# Nanobody variants against an XRE family regulator

The target is an XRE family transcriptional regulator from Burkholderiales, possibly a single domain of it. The site is a largely helical surface that mixes small nonpolar side chains with charged ones, mostly arginines.

Target sequence: MTRVIVNKPQPLEARFALERDRVQAAFGSRLREFRVAKQLTLEMLADRADLHANYVGAVERGERNLSLYNVWRIAHGLGVAPADLMQALPERETQA

Starting nanobody sequence: EVQLVESGGGLVQPGRSLTLSCAASGFTVEYRFMGWYRQAPGKQRELVALIAPLMIIYADSVKGRFTISRDNAKNSIYLQMNSLRPEDTALYYCAKIDDYGNINEPSEFNYWGQGTQVTVSS

This is the structural model for those sequences.
Amino acid sequence: MTRVIVNKPQPLEARFALERDRVQAAFGSRLREFRVAKQLTLEMLADRADLHANYVGAVERGERNLSLYNVWRIAHGLGVAPADLMQALPERETQA
Amino acid sequence: EVQLVESGGGLVQPGRSLTLSCAASGFTVEYRFMGWYRQAPGKQRELVALIAPLMIIYADSVKGRFTISRDNAKNSIYLQMNSLRPEDTALYYCAKIDDYGNINEPSEFNYWGQGTQVTVSS
């Protein structure tokens, strides 16, 4: 009996986990760029967004896949449009 | 297991140039805040240059002389140091900056390399 050696697709989670990490890192860095430019501490931004400072820090480090609502709350705390936080997100690679 | 390895330090005469390199592993430098800090004997570690996707910050003392850059393909950052002065003498550290601009908190989330010595002497 011959076993066919087939290149199995990567587990769906592993492929998209790398993609997700890049998206979250890019968003988090964009957030921090605005916060630094406005001279806000993590505590100041978190208070203005009505979020915990540890949560905002984790978002900045690219560790959270945050909700749309939390994007909106953070944008309000920064005094920018939510769309401004979406700039510089990576393009999707042409191979999934 | 974030690792940062600095290289390119040395002894140079005033007015000369050096390029520092930092190779990163355990994470990708793309889309991250990365930077160079330095520490002279008896002084606190200070930011020299910071690079982010759309932002670059320099210490006032190095503006116009130093240039930070990033090469995503080599997973590395660089510091081009021109017109070196004796006061630039220090141990230079590459950093992954996970906590910046928090004036009320120490920078305990940053990751550091072992440093590379730059000595500027006549």

Residues are numbered sequentially along each chain, not by an antibody scheme. At the start, binder CDR1 lies along target A25, S29 and R32, CDR2 gathers around target E33, and CDR3 reaches target R35, T41 and R61. All structures and binding effects are computed predictions, not experimental measurements.

## 1. P53K

The P53K design is predicted to bind far more weakly than the starting nanobody. In CDR2, P53 rests against target S29, whereas the lysine variant has no reliable placement. A positive charge may be unwelcome so near target R30.

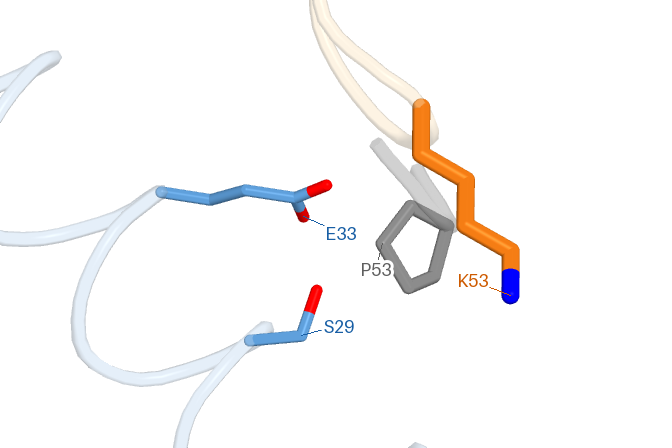
P53K with target S29 and E33, showing the old side chain in gray, the new in orange and target residues in blue. These views use one predicted model apiece and draw its polar contacts as dashes; the text follows the consensus of the predictions, so the two can differ.

## 2. A52W/N102H

A52W/N102H greatly weakens predicted binding. A52 in CDR2 sits against target E33, while N102 in CDR3 only grazes target R35, T41 and L42. Tryptophan may be too large for the alanine's space, but the modelled complex is uncertain and neither substitution is tested alone.

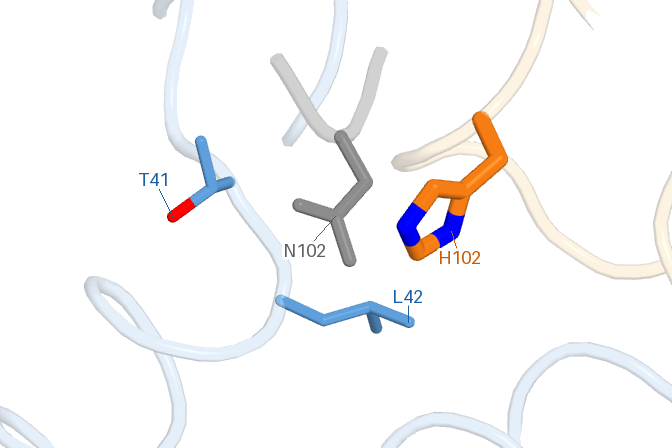
N102H laid onto the earlier design's pose, with target T41 and L42.

## 3. N102S

In predicted binding, the N102S variant is improved. Where asparagine brushes the target loosely, serine settles against target L42, suggesting that a shorter side chain fits this edge of the site more closely. N102S is carried forward.

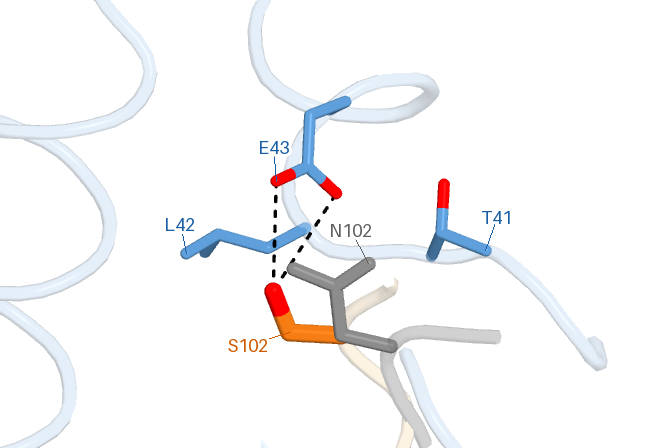
N102S with target T41, L42 and E43.

## 4. G101D/N104D

For G101D/N104D, computed affinity stays about level with the best design so far. In CDR3, G101 hydrogen-bonds to target R35 through its backbone; D101 instead forms a salt bridge with R35 and a hydrogen bond to the target L42 backbone. Binder position 104 loses its faint contact with target E43, and the binder M55 backbone gains a hydrogen bond to target E33. The new bonds bring no net benefit, and the pair is not kept.

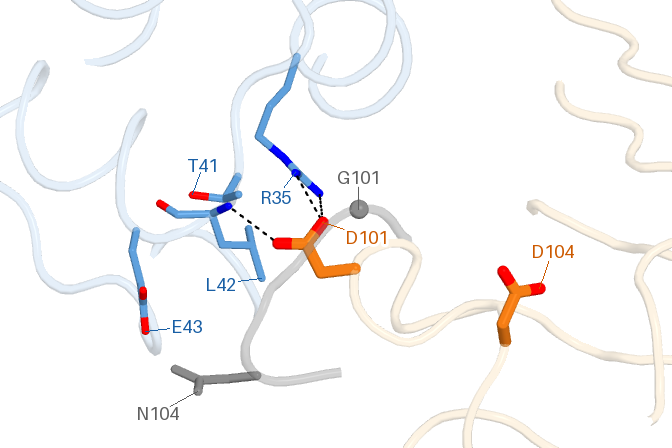
G101D/N104D with target R35, T41, L42 and E43.

## 5. G101D

Set against the best design so far, G101D alone shows superior predicted binding. Aspartate again replaces glycine's backbone bond with a salt bridge to target R35 and a hydrogen bond to the L42 backbone. The comparison implies that N104D cancels this benefit in design 4, perhaps through repulsion from target E43. G101D is retained alongside N102S.

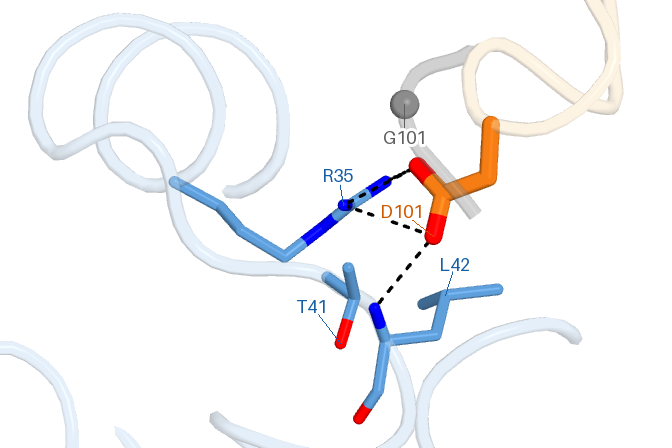
G101D with target R35, T41 and L42.

## 6. P53G

With P53G, the nanobody is expected to bind much less readily. Glycine has no side chain to replace proline's contact with target S29, and no dependable binding mode emerges. Lost packing and a more flexible CDR2 are both plausible causes.

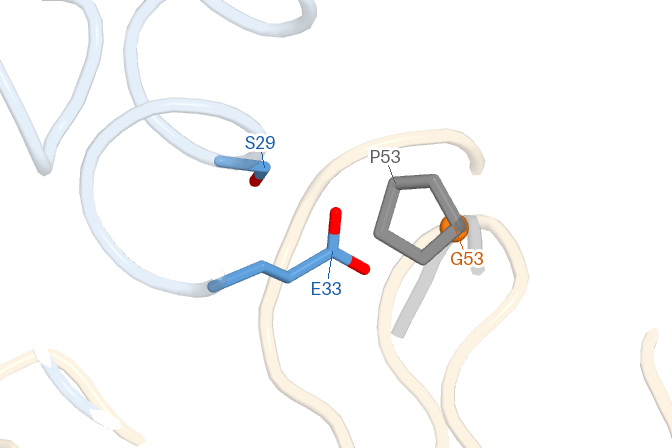
P53G laid onto the earlier design's pose, with target S29 and E33.

## 7. D98K

The D98K design is predicted to bind far more weakly than the best design so far. D98 in CDR3 lies against target R61, and its backbone hydrogen-bonds to target R32. The variant cannot be placed with confidence, possibly because these two arginines repel lysine.

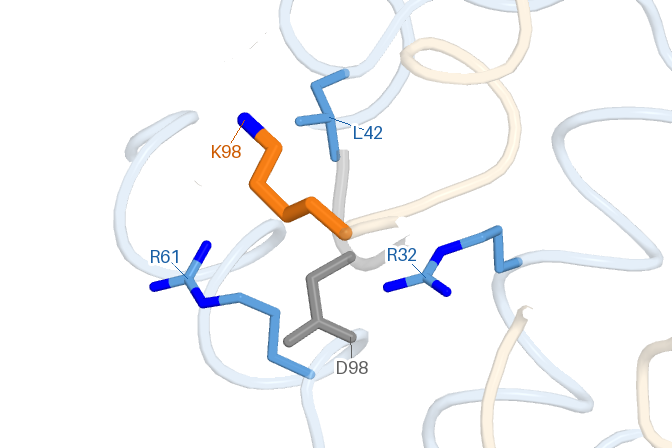
D98K laid onto the earlier design's pose, with target R32, L42 and R61.

## 8. D101N

D101N sharply weakens modelled binding. Asparagine resembles aspartate in shape but cannot form the salt bridge to target R35, and the complex becomes poorly defined. Charge probably matters, although it does not explain the size of the loss, since uncharged glycine is tolerated here.

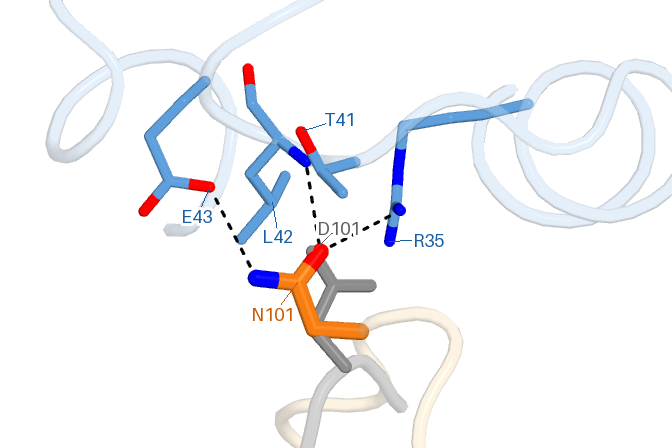
D101N with target R35, T41, L42 and E43.

## 9. L54D

Predicted binding of the L54D variant is severely impaired. L54 in CDR2 leans on target R30 and hydrogen-bonds through its backbone to target E33. The variant has no settled position; aspartate presumably gives up nonpolar contact while bringing a like charge toward E33.

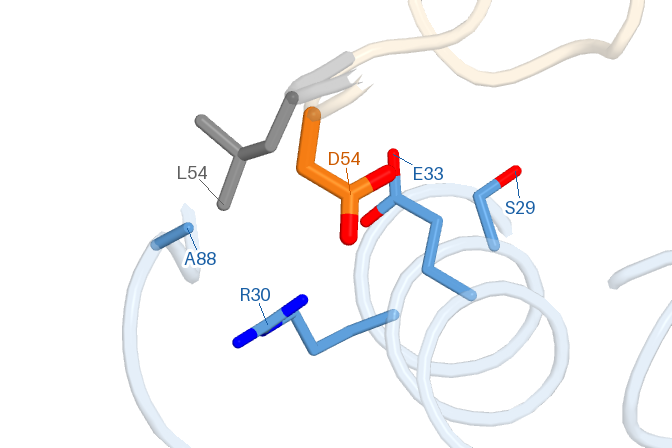
L54D laid onto the earlier design's pose, with target S29, R30, E33 and A88.

## 10. R32Y/F33R

For R32Y/F33R in CDR1, computed affinity falls steeply. In the best design so far, binder R32 touches target A25 and hydrogen-bonds to the target R61 backbone, while binder F33 covers target S29, R32 and E33. The variant yields no trustworthy complex, and either substitution could be responsible.

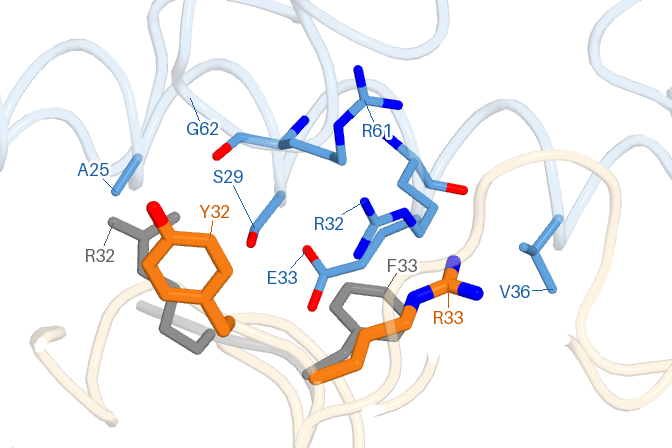
R32Y/F33R laid onto the earlier design's pose, with target residues including A25, S29, R32, E33 and R61.

## 11. F109W

Compared with the best design so far, F109W is far inferior in predicted binding. Both aromatic side chains at this CDR3 position lie against target R61, so the contacts do not explain the loss. The larger ring may disturb the loop.

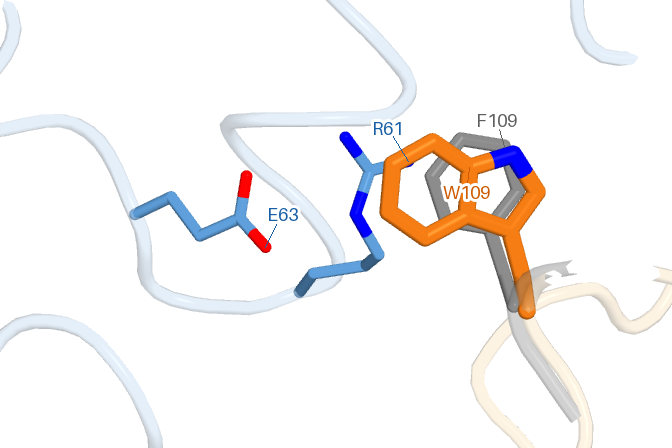
F109W with target R61 and E63.

## 12. E30W/F33N

With E30W/F33N, the nanobody is expected to bind much less readily. CDR1 gives up both the E30 salt bridge to target R22 and the F33 ring over target S29, R32 and E33. Either loss could matter, and the variant's placement is too uncertain to describe new contacts.

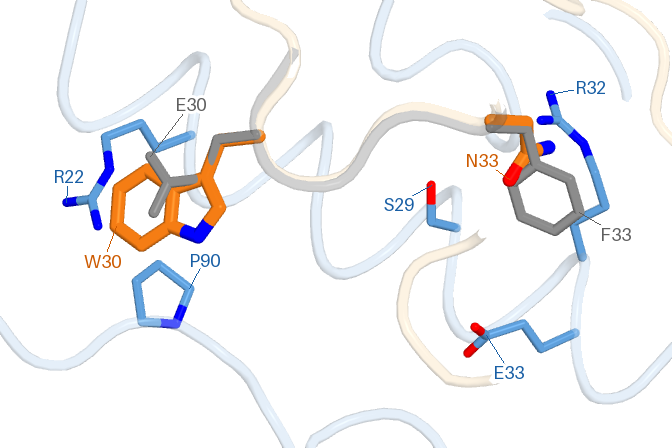
E30W/F33N laid onto the earlier design's pose, with target R22, S29, R32, E33 and P90.

## 13. L54F

The L54F design is predicted to bind about as strongly as the best design so far. Phenylalanine preserves the contact with target R30 and the backbone bond to target E33, and adds packing against E33 and A88. The position appears to accept a larger hydrophobic group, but this design is not adopted.

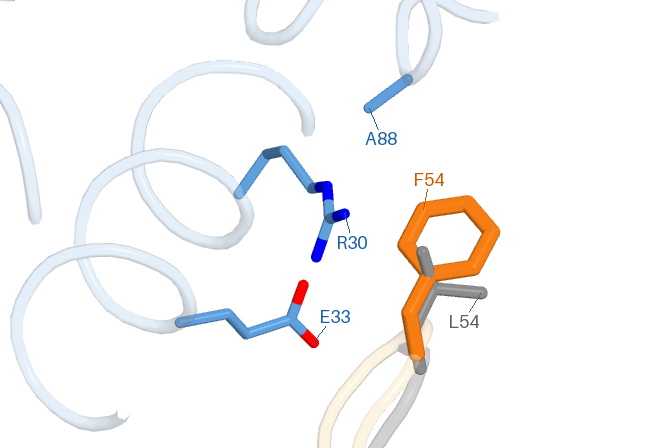
L54F with target R30, E33 and A88.

## 14. P53I/L54F

P53I/L54F greatly improves predicted binding. Proline packs only against target S29, whereas I53 spans target A26, S29, R30 and A88. Its backbone also hydrogen-bonds to target E33, plausibly through the amide hydrogen that proline lacks. F54 keeps leucine's contacts and reaches target A88. Elsewhere, binder D98 gains a salt bridge with target R32, and binder D101 meets target T41.

Because L54F alone is neutral, the gain appears to require P53I, though the two may cooperate. Both are carried forward.

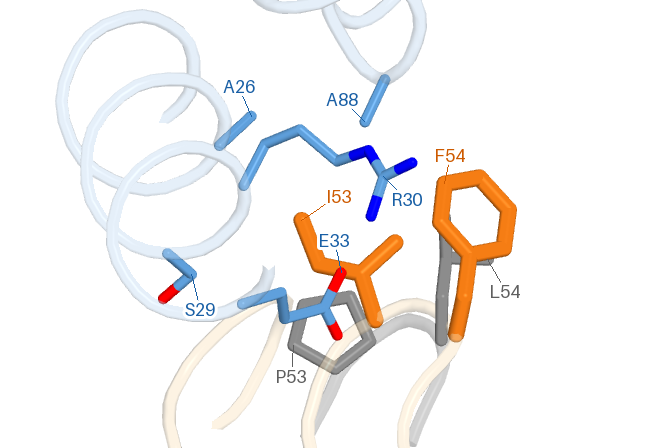
P53I/L54F with target A26, S29, R30, E33 and A88.

## 15. M55L/F109Y

Modelled binding of the M55L/F109Y variant is essentially unchanged. In CDR2, L55 retains methionine's packing and backbone bond with target E33 but no longer reaches target V36. Y109 rests on target R61 as phenylalanine does. These conservative substitutions seem tolerated together, but are not kept.

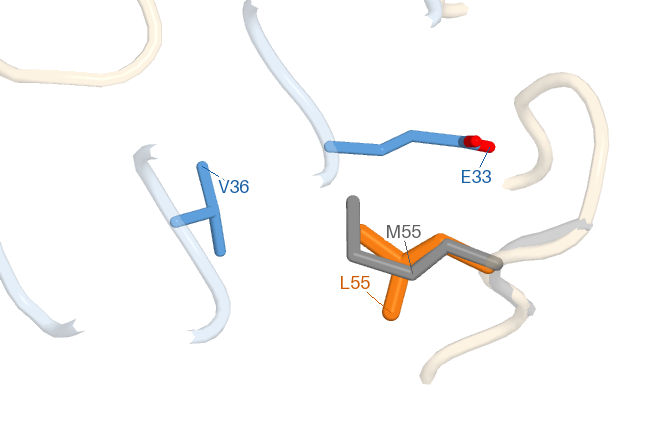
M55L with target E33 and V36.

## 16. R32L/F109D

For R32L/F109D, predicted affinity falls far below that of the best design so far. Binder position 32 exchanges its hydrogen bond to the target R61 backbone for contact with target A25, and position 109 loses its hold on R61. Binder D98 also loses its salt bridge to target R32 and sits near the like charge of target E63. Disruption around R61 is a likely cause, though the two substitutions cannot be separated.

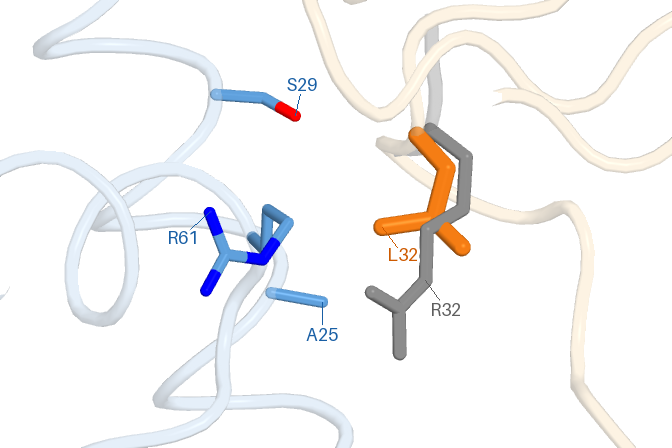
Binder R32L with target A25, S29 and R61.

## 17. Y31I/Y100M

Against the best design so far, Y31I/Y100M is far inferior in computed binding. Y31 in CDR1 covers target A25 and A26, with a backbone hydrogen bond to target S29, and Y100 in CDR3 lies against target V36. No reliable complex results, suggesting that at least one aromatic ring is hard to replace with these nonaromatic side chains.

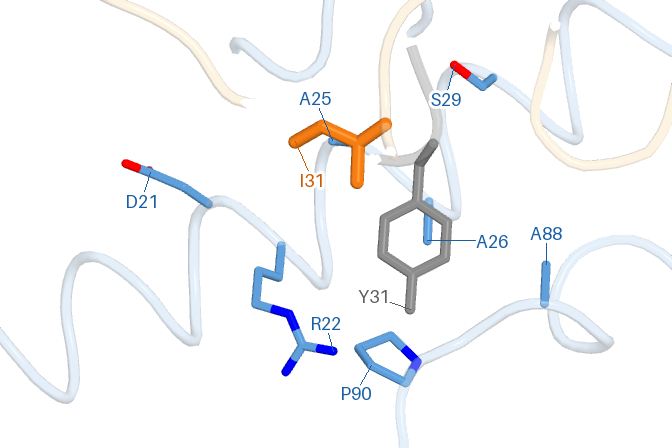
Y31I laid onto the earlier design's pose, with target residues including A25, A26 and S29.

## 18. F33R

With F33R alone, the nanobody is expected to bind far less readily. The ring over target S29, R32 and E33 is removed, and the binding mode becomes uncertain. Arginine probably packs less well and may be repelled by target R32, despite the neighboring glutamate. This agrees with designs 10 and 12, which also replace F33.

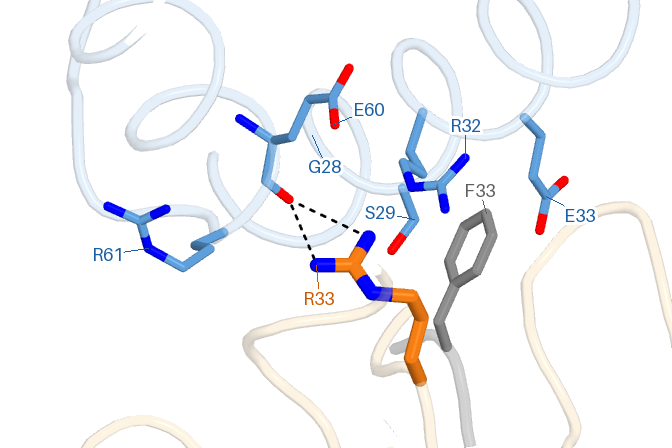
F33R with target G28, S29, R32, E33, E60 and R61.

## The best design and what the target favors

Design 14 is the best overall. It carries P53I/L54F/G101D/N102S and is predicted to bind far more strongly than the start, with a confidently modelled interface.

Final sequence: EVQLVESGGGLVQPGRSLTLSCAASGFTVEYRFMGWYRQAPGKQRELVALIAIFMIIYADSVKGRFTISRDNAKNSIYLQMNSLRPEDTALYYCAKIDDYDSINEPSEFNYWGQGTQVTVSS

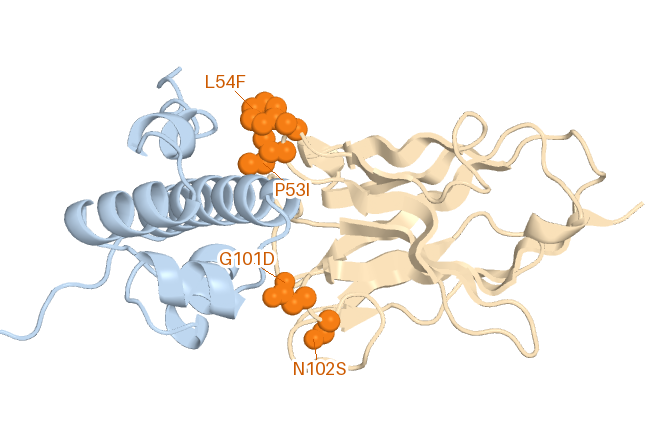
The final complex, with the target in pale blue, the binder in pale orange and side chains that differ from the start as orange spheres.

The predictions favor hydrophobic coverage of the target's helical face. Binder F33 lies over target S29, R32 and E33, while isoleucine at 53, paired with phenylalanine at 54, reaches target R30 and A88. The backbones of binder positions 53 to 55 all hydrogen-bond to target E33.

In CDR3, the predictions favor aspartates at 98 and 101, facing target R32 and R35 respectively, a small serine at 102, and a ring of phenylalanine's size at 109 against target R61. Binder E30, Y31, R32, A52 and Y100 seem worth preserving, although that evidence comes only from paired substitutions.

The changes to avoid, on these predictions, are arginine at binder position 33, lysine or glycine at 53, aspartate at 54, lysine at 98, asparagine at 101, tryptophan at 109 and probably aspartate at 104.